Researcher: The target is a type II toxin-antitoxin system RelE/ParE family toxin from Cellvibrio.

Target sequence: MRYRISHEASMDLARIYWHGAAKFGEQQAERYYQLLIEQFEKISNAPLAFQSVNNVREGYRRSVCGADSIYYRISNQDGAVEIMRILGRQDLSENL

Starting minibinder: MDFEKKFEELLKAFKEGKINKDELYKKAAKINQEFLNENSGKSKAGKGFFAFFFRMLRRIAKLA

Modelled complex:
Amino acid sequence: MRYRISHEASMDLARIYWHGAAKFGEQQAERYYQLLIEQFEKISNAPLAFQSVNNVREGYRRSVCGADSIYYRISNQDGAVEIMRILGRQDLSENL
Amino acid sequence: MDFEKKFEELLKAFKEGKINKDELYKKAAKINQEFLNENSGKSKAGKGFFAFFFRMLRRIAKLA
């Protein structure tokens, strides 16, 4: 087991797909969805390779994929990567 | 686990009016979460993994 995704992050994925499909078409949205999933695997293979963002949330790290930031943590329970949110880089700026 | 069967039952419930669009979205995201979590770290070489995701997402997008 390399990663787990939260329910909130799975809803983020669906939102990103629907937005992308509506704006750029299904083919482009599917390519981007695949890139996000592949980034989850990259994170799980090197969980310490990406920047800590404790100022956003204690214990969280961030990995950038395209226009989105993937926020994750490493479980103290079993060492698995937990994908917590996937937020647009522009959206996060607007919410701060 | 039979995630395709879960998804087809969810779509049937929506088409029959038993759940609304917001419930469809939330429940589909839950199925997607379960599928990803059961398949994390497994080989993607056969492409069956992504075929399921794309089928599910395309069908939900067409209902939106």

Modeller: Every structure and binding effect here is predicted, and none is an experimental finding.

Researcher: The first step is S40Y. The binder's Ser40, in a loop, lies against target Tyr3 and hydrogen-bonds to its backbone. What does tyrosine do?

Modeller: Predicted affinity is about the same, so the starting design remains the incumbent, our best so far. The ring rests on target Arg2 and Tyr3, but the serine's hydrogen bond goes, as does one from the binder's Gly41 backbone to target Glu41. Added packing may offset those losses.

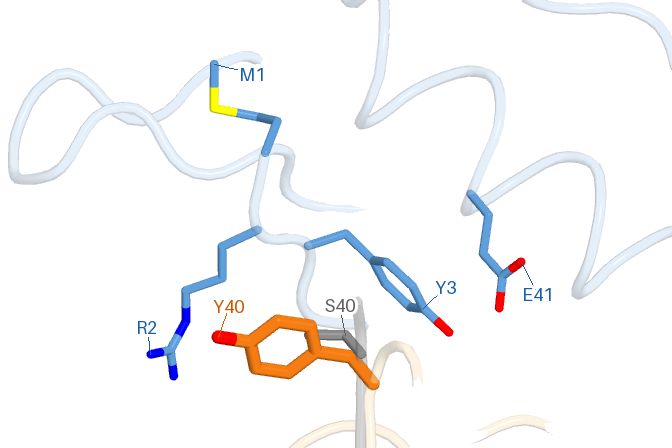
S40Y near target Met1, Arg2, Tyr3 and Glu41, with the old side chain gray, the new one orange and target residues blue. Throughout, dashed lines are the polar contacts of just the one model drawn; the text follows the consensus of the predictions, so the two can differ.

Researcher: What about K30Y? Lys30, in the binder's second helix, leans on target His7.

Modeller: Computed binding hardly moves, and the incumbent stays. Tyrosine meets the same histidine, while a few contacts shift along the binder's third helix. Either side chain seems able to cover His7.

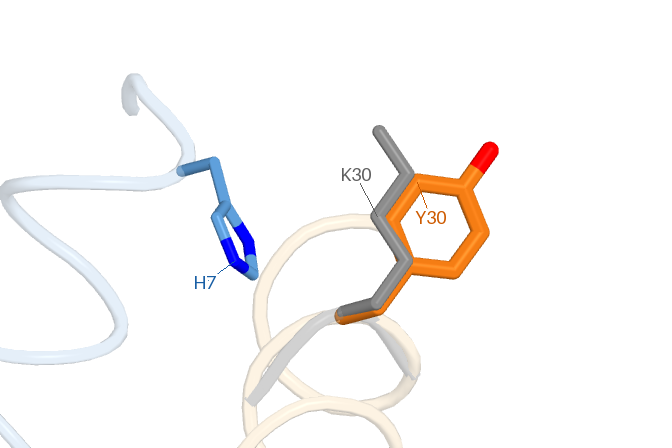
K30Y beside target His7.

Researcher: Next come Q33M, N37M and F50W. In the second helix, Gln33 and Asn37 both hydrogen-bond to the backbone of target Ile5. Gln33 also contacts target Ile5, Ser6 and His7, and Asn37 contacts target Arg4. Phe50, in the third helix, sits on target Gln34 and Ile37.

Modeller: Together they are predicted to impair binding severely. No reliable bound arrangement emerges. Methionine cannot reproduce an amide's hydrogen bonding, which may matter, but the bulkier tryptophan could also contribute.

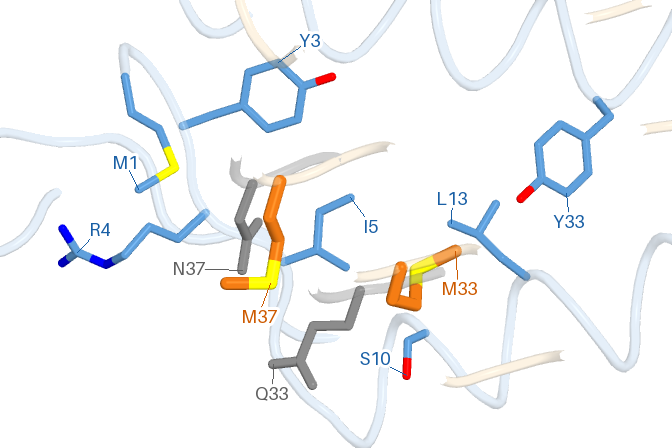
Q33M and N37M around target Tyr3, Arg4, Ile5 and Ser10.

Researcher: Suppose Q33M comes with N37D and L57I? Alongside the two amides facing target Ile5, this changes Leu57, which nestles against target Tyr17 and Tyr33 from the third helix.

Modeller: That variant is far less likely to bind, by the model, and its placement is uncertain. Aspartate keeps asparagine's shape but cannot donate a hydrogen bond, and isoleucine suits a helix less well than leucine. Their effects cannot be separated from that of Q33M.

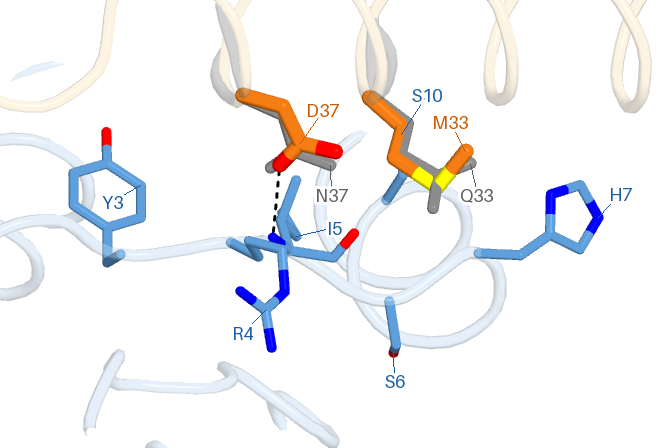
Q33M and N37D along target residues Tyr3 to His7.

Researcher: How do K30H, Q33N and F54Y fare? Lys30 covers target His7, Gln33 bonds to the target's Ile5 backbone, and Phe54, in the third helix, touches target Glu30 and Tyr33.

Modeller: Computed binding goes down sharply, with no dependable pose. Asparagine retains the amide but is one carbon shorter, so it may not reach the target backbone. With two other changes present, that is only a guess.

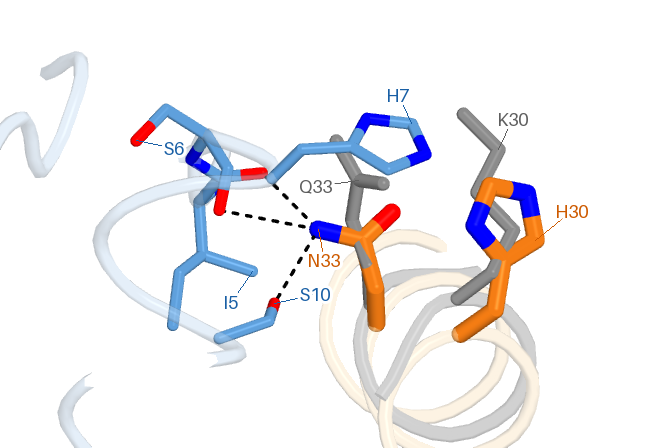
Q33N and K30H near target Ile5, Ser6, His7 and Ser10.

Researcher: Consider Y25I, A29H and L57W. In the second helix, Tyr25 lies on target Trp18, while Ala29 touches target Met11 and hydrogen-bonds through its backbone to target Ser10. Leu57 meets target Tyr17 and Tyr33.

Modeller: The design is predicted to bind much more weakly, and the model cannot settle where it sits. Histidine and tryptophan both add bulk where the chains already meet, so crowding is plausible, though no single change can be blamed.

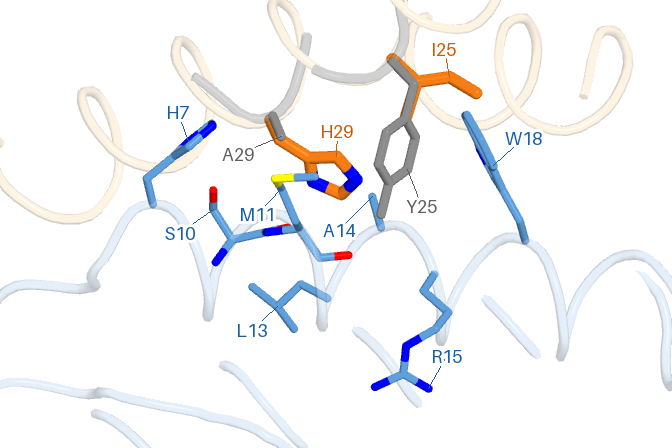
A29H and Y25I laid onto the incumbent's pose, near target Ser10, Met11, Ala14 and Trp18.

Researcher: And K26S, L36N and N37L, all in the second helix? Lys26 only grazes target His7, Leu36 fits against target Ile5 and Ile37, and Asn37 bonds to the Ile5 backbone.

Modeller: Predicted affinity decreases steeply, and no trustworthy complex forms. The changes put a polar group against two isoleucines and a hydrocarbon against a polar backbone. Either mismatch could be costly.

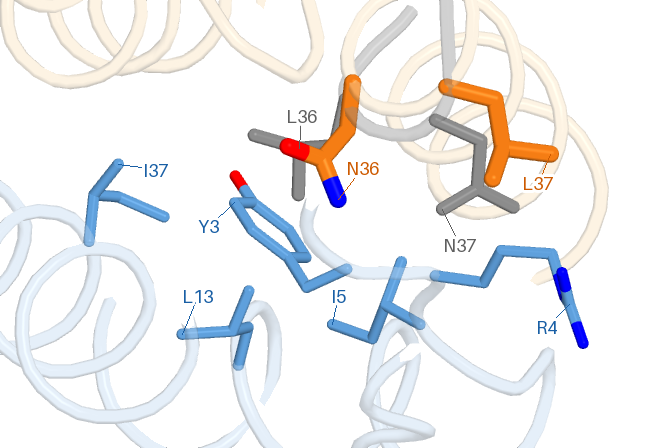
L36N and N37L laid onto the incumbent's pose, near target Arg4, Ile5 and Ile37.

Researcher: What does Q33Y do alone? It replaces the glutamine that runs along target Ile5, Ser6 and His7 and bonds to the backbone there.

Modeller: This one change is predicted to impair binding greatly, leaving no credible pose. A rigid ring probably cannot reproduce the amide's fit and hydrogen bond. Losing Gln33 might therefore be enough to explain the earlier combinations that replace it.

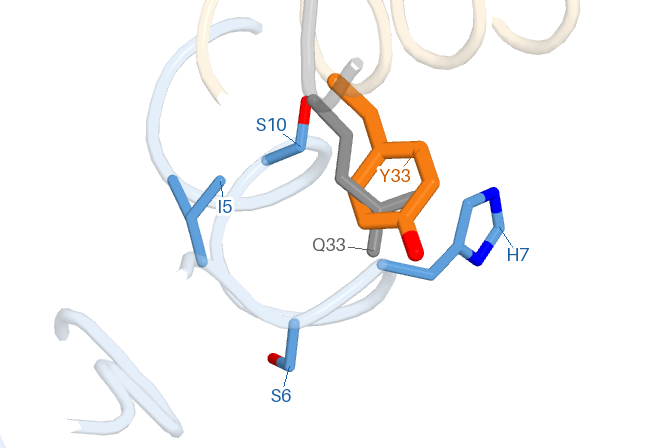
Q33Y beside target Ile5, Ser6, His7 and Ser10.

Researcher: Then K62Q, near the end of the third helix, where the lysine has no consistent target contact?

Modeller: Computed binding is essentially level, so the starting design is still the incumbent. Glutamine finds no lasting partner either, which suggests this charge contributes little.

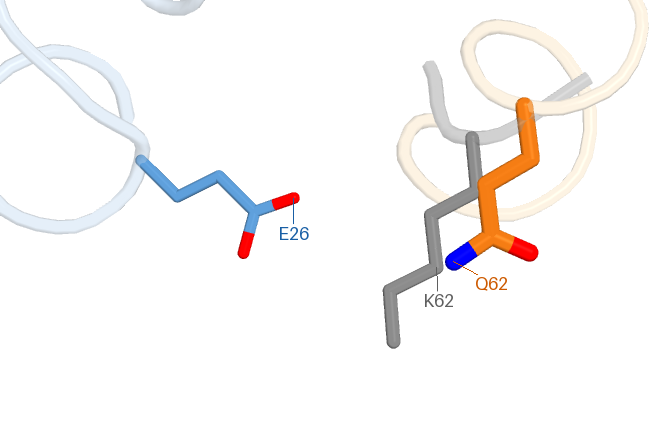
K62Q with target Glu26.

Researcher: The next step combines N37V, F50L and L57M. Asn37 contacts target Arg4 and the Ile5 backbone, Phe50 covers target Gln34 and Ile37, and Leu57 adjoins target Tyr17 and Tyr33.

Modeller: By the model, this design is much less likely to bind, and its position is unresolved. Leucine and methionine keep their sites hydrophobic, whereas valine removes a hydrogen-bonding group. That makes N37V a suspect without isolating it.

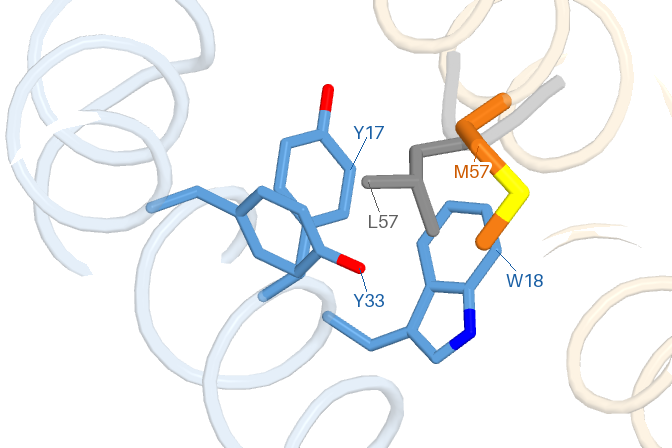
L57M among target Tyr17, Trp18 and Tyr33.

Researcher: What about Y25M, G41A and F49Y? Tyr25 rests on target Trp18, the backbone of loop residue Gly41 bonds to target Glu41, and Phe49, in the third helix, touches target Ile37.

Modeller: Predicted affinity increases, and this becomes the incumbent, with all three changes carried forward. Met25 reaches target Ala14 as well as Trp18, while Ala41 only brushes target Arg2 and Tyr49 skims target Tyr3. Flexible methionine may fit that nonpolar patch well, and alanine may stiffen the loop, but the credit cannot be divided.

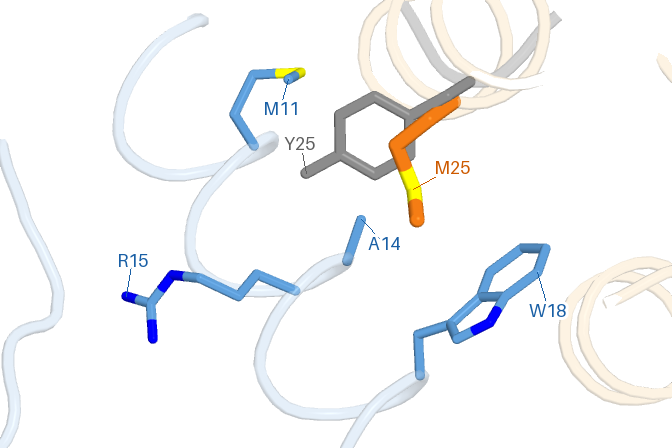
Y25M near target Met11, Ala14, Arg15 and Trp18.

Researcher: On that background, what does N37L do alone? Asn37 still lies against target Arg4 and bonds to the Ile5 backbone.

Modeller: Computed binding goes down a long way, and the model finds no convincing pose. Leucine is close to asparagine in size but cannot hydrogen-bond, so the amide is probably what counts. That fits the earlier combinations, since methionine, valine and aspartate all lack it too.

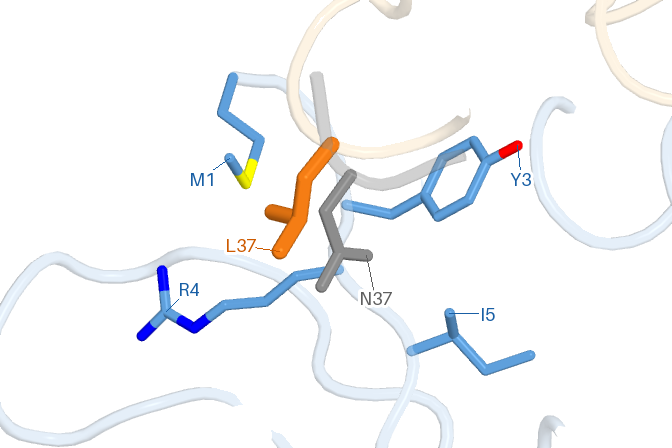
N37L laid onto the incumbent's pose, near target Tyr3, Arg4 and Ile5.

Researcher: Now take M25F, F53L and A61R. Met25 touches target Ala14 and Trp18. In the third helix, Phe53 lies on target Tyr33, and Ala61 is only loosely in contact with target Tyr17, Trp18, Ala21 and Glu26.

Modeller: The trio is predicted to improve binding, making this the new incumbent. Arg61 stretches across target Trp18 and Ala21 and forms a salt bridge with target Glu26. Phe25 keeps the Trp18 contact, while Leu53 hardly reaches target Tyr33. Arginine's long stem and charged tip suit an aromatic patch with an acid beside it, a plausible explanation that no single change confirms.

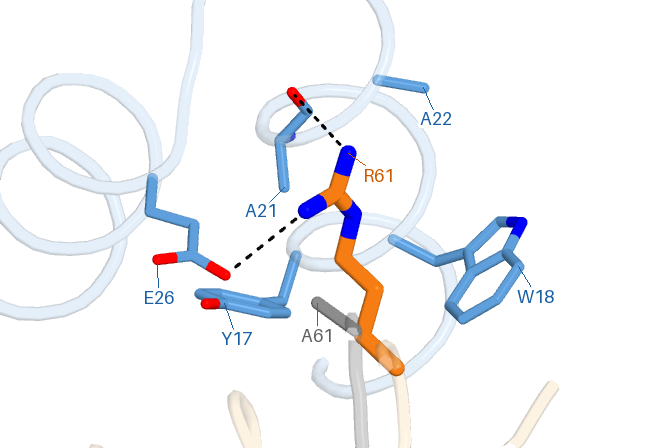
A61R with target Tyr17, Trp18, Ala21 and Glu26.

Researcher: How does A41M compare? In the incumbent, this loop alanine sits against target Arg2.

Modeller: Predicted affinity shows no real change, so alanine stays. Methionine adds a contact with target Met1, but the end of a chain is often mobile and may offer little to grip.

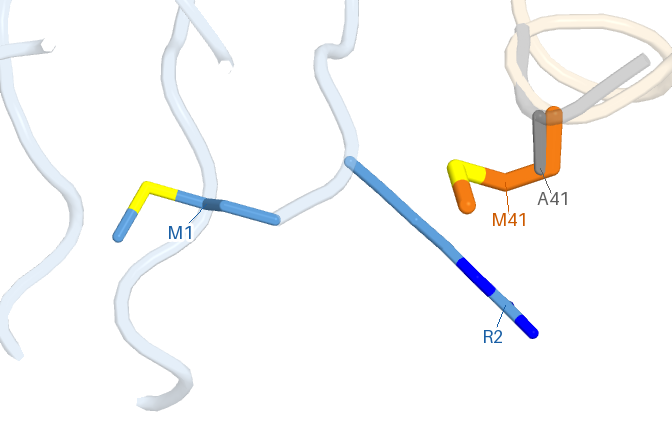
A41M beside target Met1 and Arg2.

Researcher: And Q33V, in place of the glutamine that bonds to the target's Ile5 backbone and contacts Ser6 and His7?

Modeller: The variant is predicted to bind far more weakly. Valine touches target Ile5 and Ser10 but makes no hydrogen bond. The binder's Ala29 loses target Ser10 and Met11, and Lys30 loses target His7. New contacts elsewhere, including a hydrogen bond from binder Tyr49 to target Glu41, do not compensate. Gln33 appears to hold this stretch of helix in place.

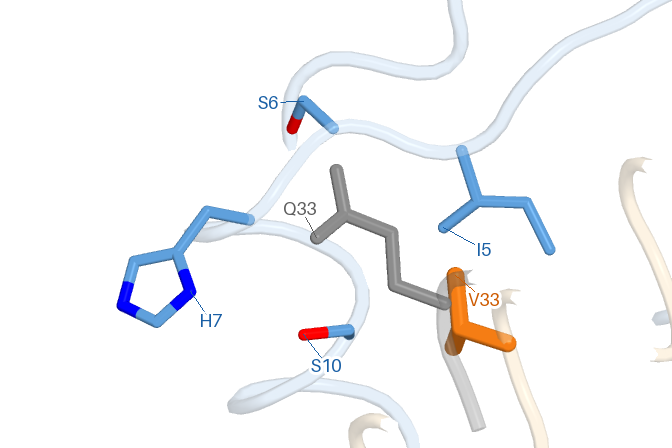
Q33V near target Ile5, Ser6, His7 and Ser10.

Researcher: What happens with K62Y? The lysine now just grazes target Glu26.

Modeller: Computed binding stays roughly where it is, and the incumbent stands. Tyrosine hydrogen-bonds to Glu26, and the binder's Leu57 gains packing and a backbone hydrogen bond with target Trp18. The contacts do not explain why these additions bring no clear benefit.

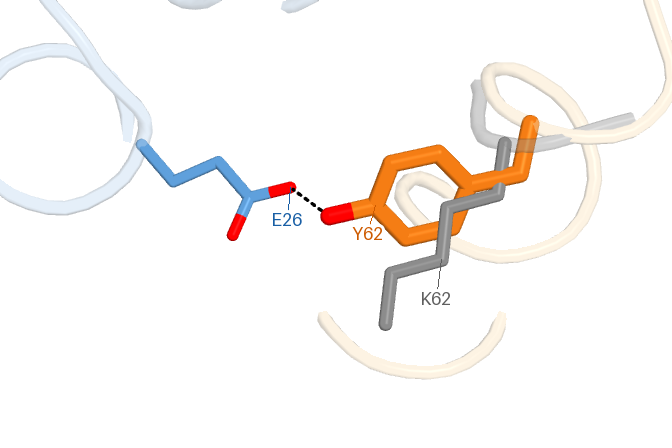
K62Y beside target Glu26.

Researcher: Next is I60L. Ile60, in the third helix, makes only slight contact with target Trp18.

Modeller: This design is more likely to bind, by the model, and takes over as the incumbent. Leu60 settles against Trp18, and the binder's Leu57 backbone gains a hydrogen bond to that tryptophan. Leucine branches farther from the backbone and favors helices, which may give a snugger fit. The same bond appears with K62Y, so it is unlikely to be the whole reason.

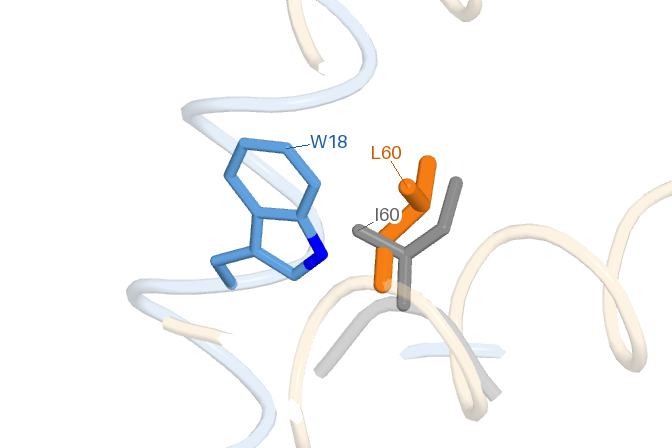
I60L beside target Trp18.

Researcher: What about K26E, F50M and K62R? Lys26 lightly brushes target His7 and Met11, Phe50 sits on target Gln34 and Ile37, and Lys62 has no stable partner in this incumbent.

Modeller: Predicted affinity is much the same, and none of them is kept. Glu26 on the binder remains peripheral, Met50 shifts to target Tyr33, and Arg62 pairs with the target's Glu26. The binder's Asn32 gains a hydrogen bond to target Ser10, but its Lys44 loses a salt bridge with target Glu41. Gains and losses may cancel.

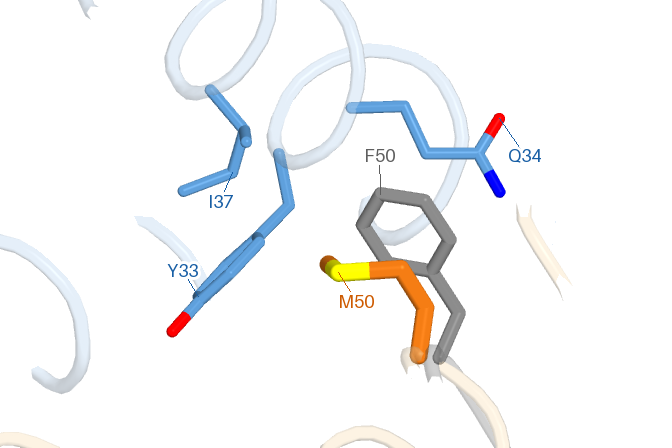
F50M near target Tyr33, Gln34 and Ile37.

Researcher: And N37H, S40M and R61K? Asn37 and Ser40 bond to the target backbone at Ile5 and Tyr3 respectively, while Arg61 covers target Trp18 and Ala21 and pairs with target Glu26.

Modeller: Computed binding goes down markedly. His37 scarcely reaches target Tyr3, Met40 lies on target Glu41, and Lys61 keeps only target Trp18. Both backbone bonds and the salt bridge disappear, and the binder's Ala29 loses target Ser10 and Met11. Given the N37L result, losing the asparagine may be enough, though the other changes could add to it.

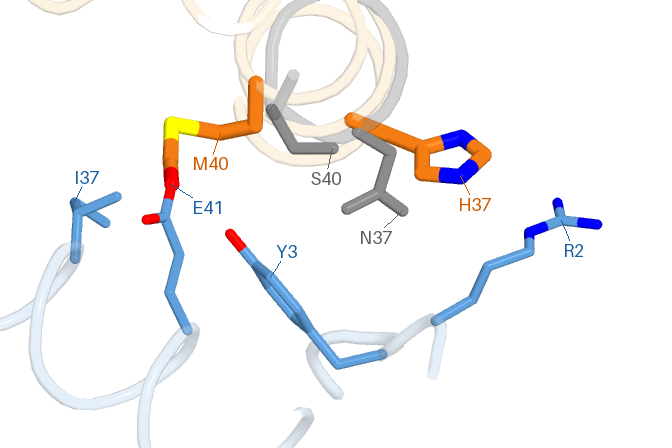
S40M and N37H near target Arg2, Tyr3, Ile37 and Glu41, with the old binder laid onto the new pose.

Researcher: Which design is best overall?

Modeller: The incumbent from the I60L step, which carries Y25F, G41A, F49Y, F53L, I60L and A61R. It is predicted to bind far more tightly than the starting design, with a confidently modelled interface.

Final sequence: MDFEKKFEELLKAFKEGKINKDELFKKAAKINQEFLNENSAKSKAGKGYFAFLFRMLRRLRKLA

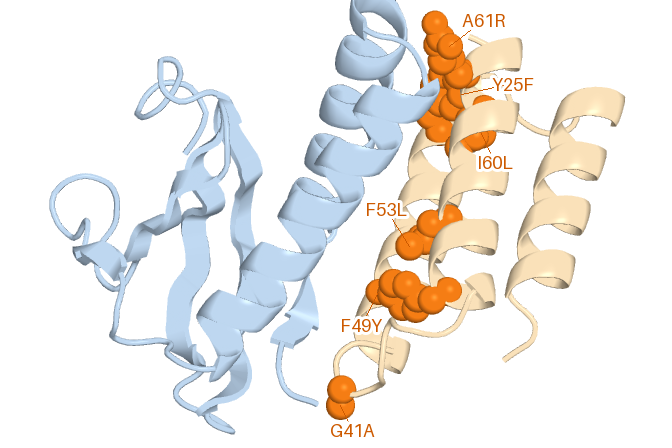
The whole final complex, with the target pale blue, the binder pale orange and side chains that differ from the start as orange spheres.

Researcher: What does this target want from a binder?

Modeller: Above all, the predictions favor glutamine at binder position 33 and asparagine at 37, both hydrogen-bonding to the target's strand backbone at Ile5. Around target Trp18 they favor hydrophobic cover from the binder's Phe25, Leu57 and especially Leu60, with Arg61 reaching on to target Glu26, although arginine's benefit is seen only in combination.

The binder's Leu36, Phe50 and Phe54 provide nonpolar packing across target Ile5, Ile37 and Tyr33, and small Ala29 fits against target Ser10 and Met11. Binder Arg58 and Lys44 pair with target Glu30 and Glu41. These roles rest on modelled contacts rather than isolated changes.

Binder positions 30, 40, 41 and 62 tolerate the single changes tried, and extra contacts there bring no clear predicted gain. The predictions argue against replacing either key amide and, more tentatively, against bulk at binder positions 29 and 57 or a polar residue at 36.